The target is a DUF2750 domain-containing protein from Methylomonas.

Target sequence: MSDEDLLEYFMYRIVEMDEVWGLKESRQWILRVVDGHETLPVWPYRRYADEAAVGDWENMIGVAETLDFFMYQVLNKLTAQGVLVEIMPRKAAAGCLISPQRLFNFLEGMRESRDFVLDD

Starting nanobody, numbered sequentially along the chain: EVQLVESGGGLVQPGGSLRLSCAASGFTFSDYFMSWVRQAPGKGLEWIGRIFSPALTAYNPSLKSLVTISRDNSKNTLYLQMNSLRAEDTATYYCAKGSLVIGNVILANLEMDYWGQGTTVTVSS

Modelled complex:
Amino acid sequence: MSDEDLLEYFMYRIVEMDEVWGLKESRQWILRVVDGHETLPVWPYRRYADEAAVGDWENMIGVAETLDFFMYQVLNKLTAQGVLVEIMPRKAAAGCLISPQRLFNFLEGMRESRDFVLDD
Amino acid sequence: EVQLVESGGGLVQPGGSLRLSCAASGFTFSDYFMSWVRQAPGKGLEWIGRIFSPALTAYNPSLKSLVTISRDNSKNTLYLQMNSLRAEDTATYYCAKGSLVIGNVILANLEMDYWGQGTTVTVSS
């Protein structure tokens, strides 16, 4: 999967499922540094988050948030803190890095298109 | 109670310099990344930079030549030095409590948002 394919797959799944998965310890989100950037790793399914909970993360717990909470609360806080979103890191491959503002804009546009189609 | 109070904003002429401060209380300041962010009228939030220590300091690449972030942990204070200010630097500037650092693990509480009320900088002739 290319980075564009990962991002598109992730966005479609979280809009469809109303779930965004991350890893937490004691109700706090796990972040990491990738190429000098603080990143928030996220996944569209519990299984992917669980598979990533290895090594330094082996005691971390997969937790889902709603899409609205992710878009309107989490992404705004990431913007304020200069934290990127890391889409679907896997055991053998890094995830796609995207700014939280760009991700918000893509998701907002995708939801508007979906809403118009469903209303038809 | 977490409190962040920005100060040092005001009216400044183009080409001028300004130093903003953020007084922090209610948490162990030295354990956290701290960030500066700004919002120009009618625009979205723009991240300026973050600091945990001199070795762990990062800037928005488009602003790096114009700003310097520092902190004094003994005074629980975060600073933003801005130079060569232009009209497009007119904005409300916010200080934000960032991620907690514990050893090699970085933790963020993304359900709660701790921002100051902001300090307004106006760059105008």

Nothing here is measured in a lab: the structures are predicted, and each effect is judged by the prediction's interface score.

Q: How does L100→G + L110→K, both in CDR3, compare with the starting nanobody, our first incumbent?

A: It scores far below it. Binder L100 only grazes target Q28, but L110 rests against target W29, L40 and L78. The new design has no reliable pose; a charge in that hydrophobic patch is the likely cause, though the replacements are not separated.

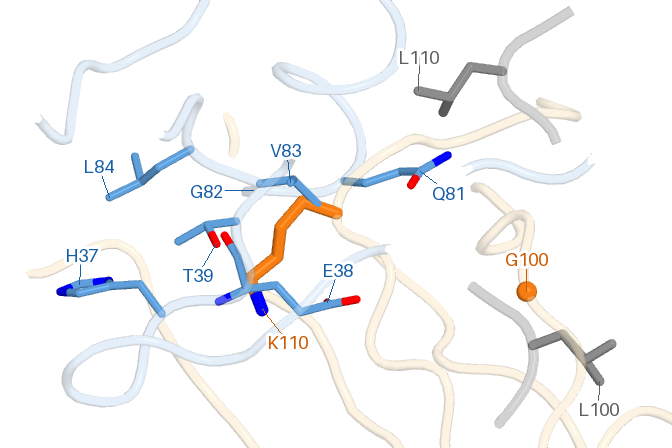
L110→K + L100→G laid onto the earlier pose, with old side chains gray, new ones orange, and target residues including E38, Q81 and V83 blue. In every panel, a dashed line is a polar contact in that particular model; the description keeps to bonds found in a majority of the models.

Q: What does S35→D do in CDR1?

A: It is predicted to be deleterious. The serine lightly touches target Q81, and with aspartate the complex is uncertain. A carboxylate may be costly to shield from water here.

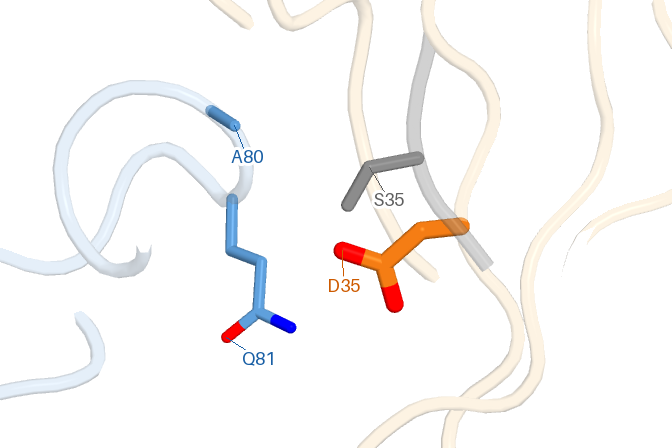
S35→D beside target A80 and Q81.

Q: How does A58→F + E111→G, in CDR2 and CDR3, fare?

A: It is predicted to be neutral, so the incumbent stays. F58 reaches target V33, G36 and E38, where alanine has no steady contact. G111 gives up a salt bridge to target K24 and packing on F69, but also ends a close approach to the like-charged E65. Other contacts shift, with binder F33 and S99 letting go of target E38, so gains and losses may cancel.

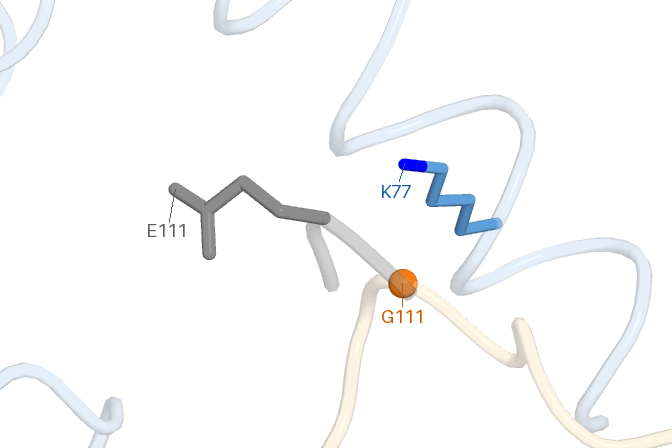
E111→G near target K77, with the old binder laid onto the new pose.

Q: What follows from G98→Y in CDR3?

A: The design is far inferior by the score. The glycine has no lasting target contact and the new complex cannot be placed reliably, so contacts offer no explanation. The loop may need glycine's small size or flexibility.

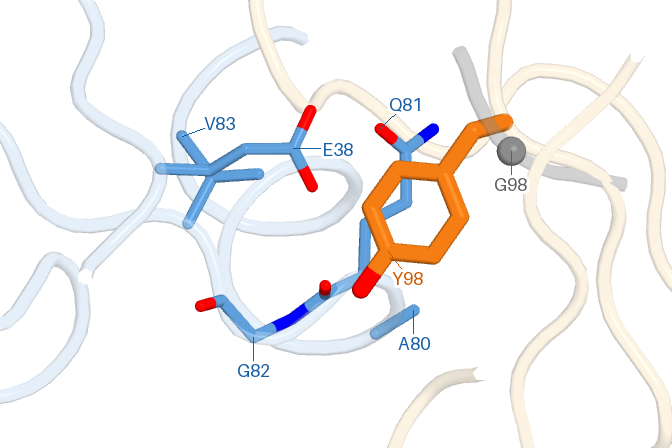
G98→Y laid onto the earlier pose, with target E38, A80 and Q81.

Q: Where does the CDR3 pair K97→T + V105→H land?

A: It scores below the incumbent. Binder K97 and V105 only brush target Q81 and I30, respectively. With no dependable pose afterward, these light contacts do not reveal which replacement is responsible.

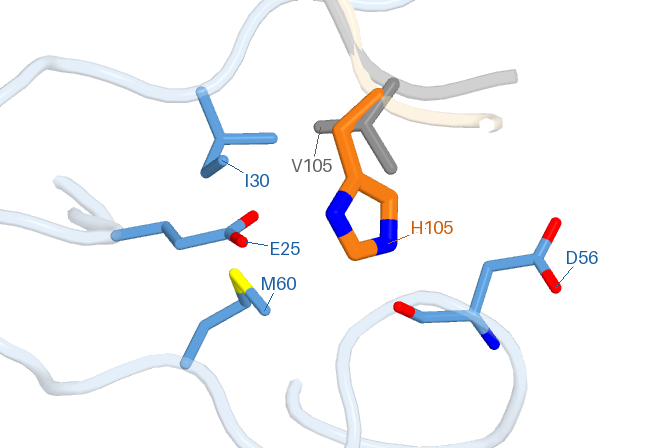
V105→H among target E25, I30, D56 and M60.

Q: What is the effect of A108→M + E111→G in CDR3?

A: The design scores about level with the incumbent and is not kept. M108 retains alanine's backbone hydrogen bond with target W29 and packing on L31, and extends to K77 and L78. Meanwhile G111 loses target K24 and F69, and binder L110 leaves target L78. One replacement could be offsetting the other.

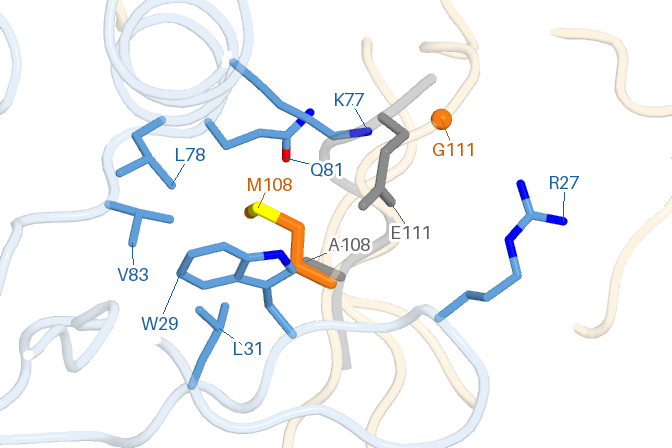
A108→M + E111→G with target W29, L31, K77 and L78.

Q: How does L107→D in CDR3 compare?

A: It is expected to be a much weaker binder. The leucine lies against target Q28 and I30, while aspartate yields no convincing pose. A short, charged side chain probably cannot replace that nonpolar cover on the target's strand.

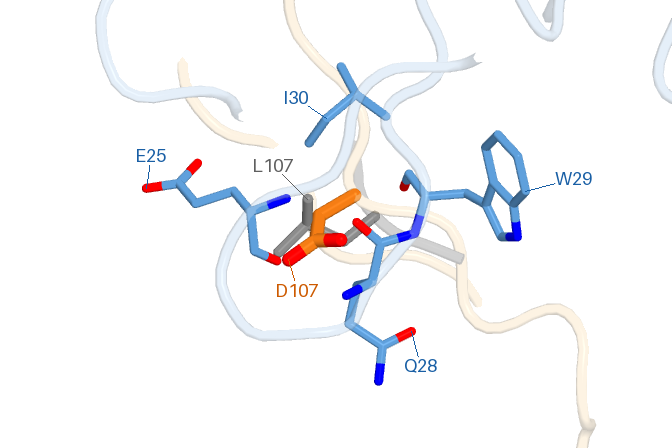
L107→D beside target Q28, W29 and I30.

Q: What happens with R50→H + I106→F, in CDR2 and CDR3?

A: The pair is computed to be highly unfavorable. Binder R50 forms a salt bridge with target E38, and I106 packs against target L31 while pairing with its backbone. No trustworthy pose remains. Shorter, mostly uncharged histidine could forfeit the bridge, or phenylalanine could crowd the strand.

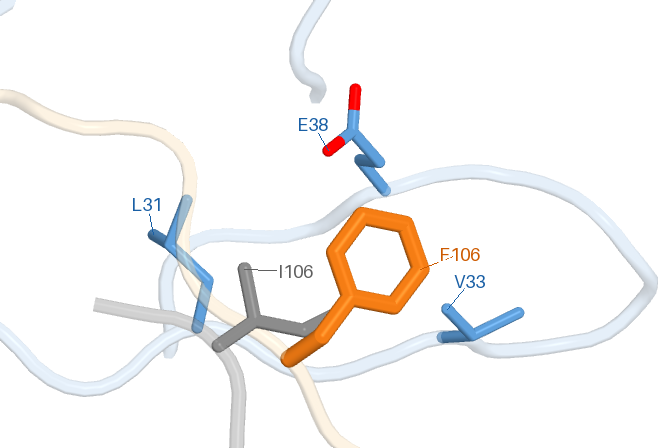
I106→F near target L31, V33 and E38.

Q: How does G98→I + L107→D in CDR3 turn out?

A: It scores far below the incumbent, with no settled pose. Replacing the leucine that covers target Q28 and I30 with aspartate is already very costly alone, so the effect of binder I98 cannot be read.

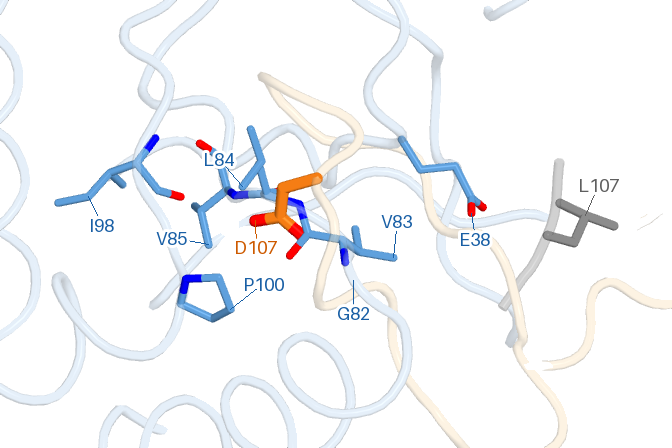
L107→D laid onto the earlier pose, with target E38, V83, L84 and V85.

Q: What does L107→F + L110→E in CDR3 give?

A: A design that is inferior by the score, with an uncertain pose. Phenylalanine keeps position 107 hydrophobic, whereas glutamate puts a charge where leucine meets target W29, L40 and L78. The charge is the likelier culprit, but it is not tested alone.

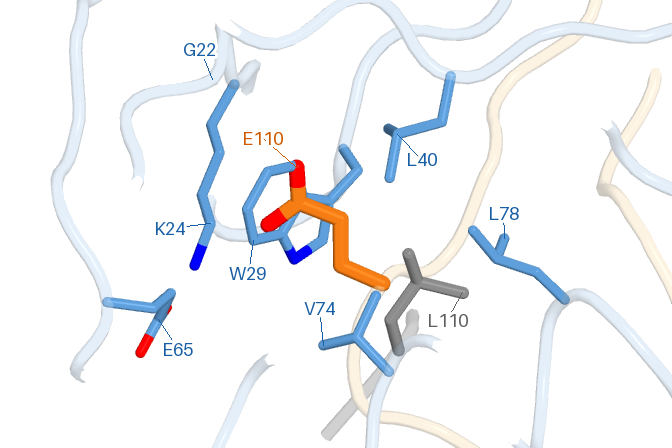
L110→E laid onto the earlier pose, among target W29, L40, V74 and L78.

Q: How does N109→V + E111→I in CDR3 perform?

A: It is expected to be a weaker binder. N109 only skims target Q28, while E111 engages target K24 and F69; the new contacts cannot be assigned. Since both designs with G111 hold level, losing the salt bridge seems an incomplete explanation. Two β-branched residues might strain the loop.

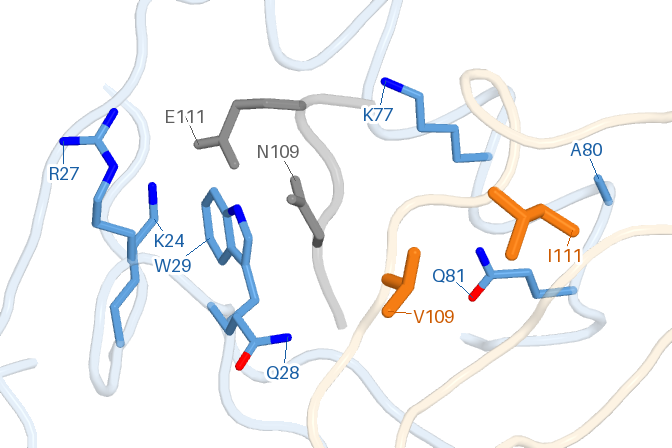
N109→V + E111→I laid onto the earlier pose, with target K24, Q28 and K77.

Q: What comes of N109→D in CDR3?

A: It is predicted to be beneficial, and this design becomes the incumbent. The faint touch on target Q28 gives way to a backbone hydrogen bond to K77, although binder F33 loses target E38 and binder E111 loses its bridge to K24. Aspartate may settle the loop differently, and its charge may suit the target's nearby R27 and K77.

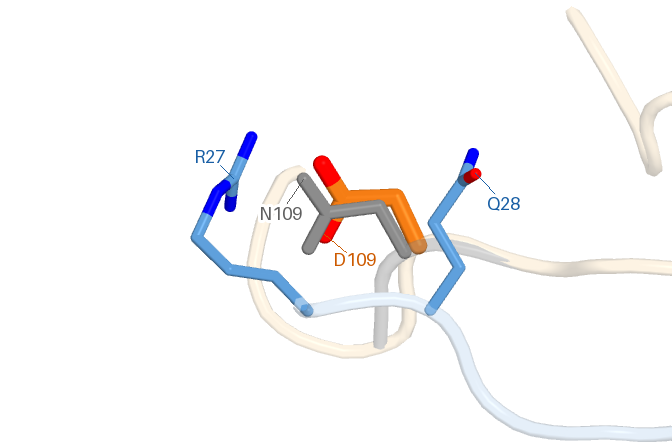
N109→D beside target R27 and Q28.

Q: With D109 in place, how does T57→I + A108→M, in CDR2 and CDR3, fare?

A: It is far superior by the score, and both replacements carry forward. Position 57 has no steady target contact before or after. M108 keeps the backbone bond to target W29 and packing on L31, and adds K77 and Q81, suggesting that its flexible chain fills space alanine leaves empty. Binder S35 gains a hydrogen bond to target Q81, W47 reaches target A80, and E111 regains target K24, while L110 leaves target L78. This pair alone cannot apportion the credit.

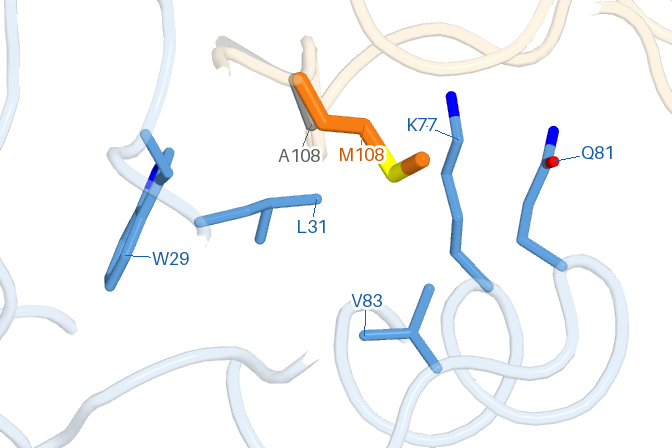
A108→M among target W29, L31, K77 and Q81.

Q: What does M108→W + E111→Q in CDR3 do?

A: It is predicted to be strongly deleterious. Tryptophan adds packing on target W29, V74 and L78 and hydrogen-bonds to Q81, but binder S35 and K97 lose their own bonds to that glutamine. Q111 drops target K24 and F69 and merely grazes R27. The large ring may displace its neighbors, though either replacement could be at fault.

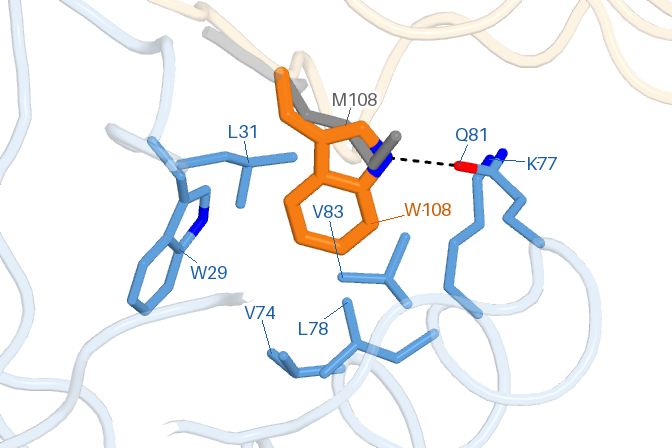
M108→W with target W29, V74, L78 and Q81.

Q: Where does I106→T + D109→Y in CDR3 stand?

A: It scores far below the incumbent. T106 preserves the backbone pairing and packing with target L31, and Y109 keeps the backbone bond to target K77 while adding packing on R27 and Q28. The contacts do not explain the drop; a less hydrophobic 106 or an uncharged 109 might.

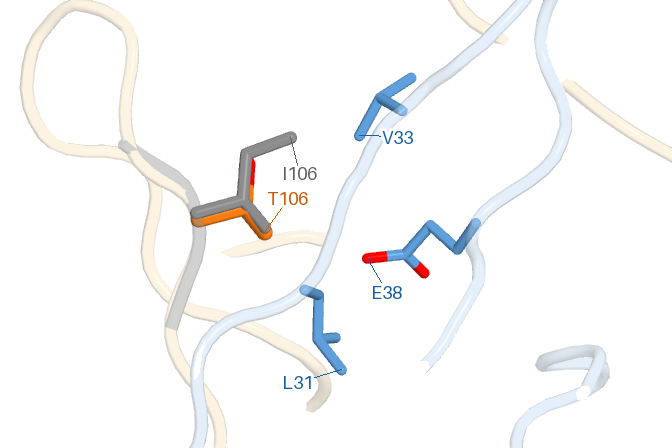
I106→T beside target L31, V33 and E38.

Q: How does S99→H + M108→Y in CDR3 compare?

A: It is computed to be very unfavorable. H99 still hydrogen-bonds to target E38 and adds packing there and on L31. Y108 holds target W29, L31 and Q81 but not K77. Backbone hydrogen bonds vanish from binder K97 to target Q81, and from binder D109 and M112 to target K77, suggesting that the added bulk shifts the loop.

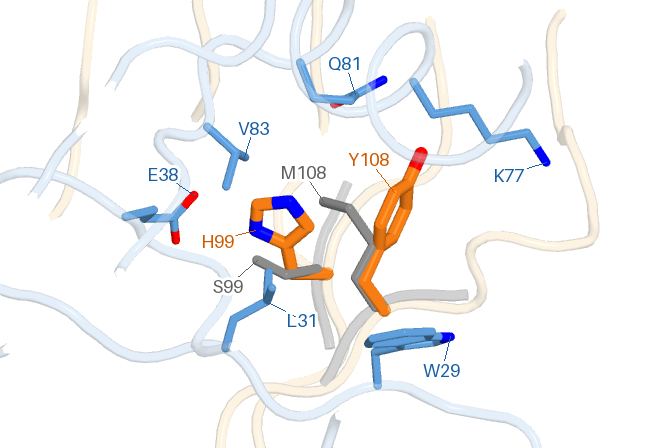
S99→H + M108→Y with target L31, E38, K77 and Q81.

Q: What results from L110→A in CDR3?

A: The design is expected to be a far weaker binder. Leucine nestles against target W29, L40 and V74, and alanine leaves no credible pose. Because no charge is introduced, the hydrophobic bulk itself appears necessary.

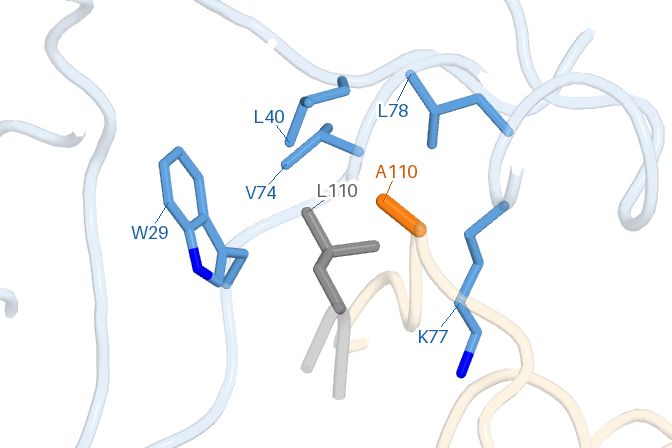
L110→A laid onto the earlier pose, facing target W29, L40 and V74.

Q: What is the effect of M108→A in CDR3?

A: It is far inferior by the score. Alanine keeps the backbone bond to target W29 and packing on L31 but no longer reaches K77 or Q81. Binder S35 and K97 lose their bonds to target Q81, and W47 loses target A80. With I57 still present, this isolates methionine's contribution and points to it as the main source of the earlier gain.

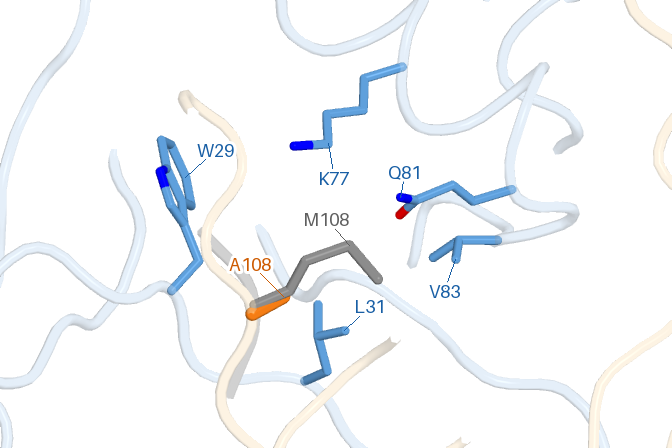
M108→A among target W29, L31, K77 and Q81.

The best design carries T57→I + A108→M + N109→D and scores far above the start, with a confidently predicted interface.

Final sequence: EVQLVESGGGLVQPGGSLRLSCAASGFTFSDYFMSWVRQAPGKGLEWIGRIFSPALIAYNPSLKSLVTISRDNSKNTLYLQMNSLRAEDTATYYCAKGSLVIGNVILMDLEMDYWGQGTTVTVSS

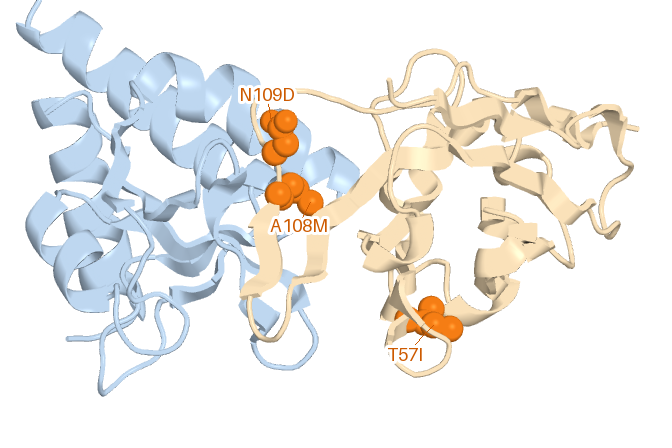
The whole final complex, with the target pale blue, the binder pale orange, and the side chains that differ from the start as orange spheres.

The predictions favor a CDR3 that pairs its backbone at 106 and 108 with target L31 and W29 and surrounds that pairing with nonpolar side chains. Binder L107 covers target Q28 and I30, L110 fills the patch at target W29, L40 and V74, and a long, flexible methionine at 108 reaches target K77 and Q81. At 109, aspartate is preferred to asparagine.

Around this core, the favored model has binder R50 and S99 holding target E38, S35 and K97 hydrogen-bonding to target Q81, and acidic E111 and D113 bridging to target K24 and K77, respectively. Framework tryptophans W47 and W115 rest on target A80. Most of these are not tested individually.

The predictions disfavor aspartate at 35 or 107, alanine at 108 or 110, and tyrosine in place of G98. Charges at 110 and aromatic rings at 108 also look unpromising, although that evidence comes only from paired replacements. Added contacts are no guarantee of a higher score, especially when existing hydrogen bonds to target K77 and Q81 are lost.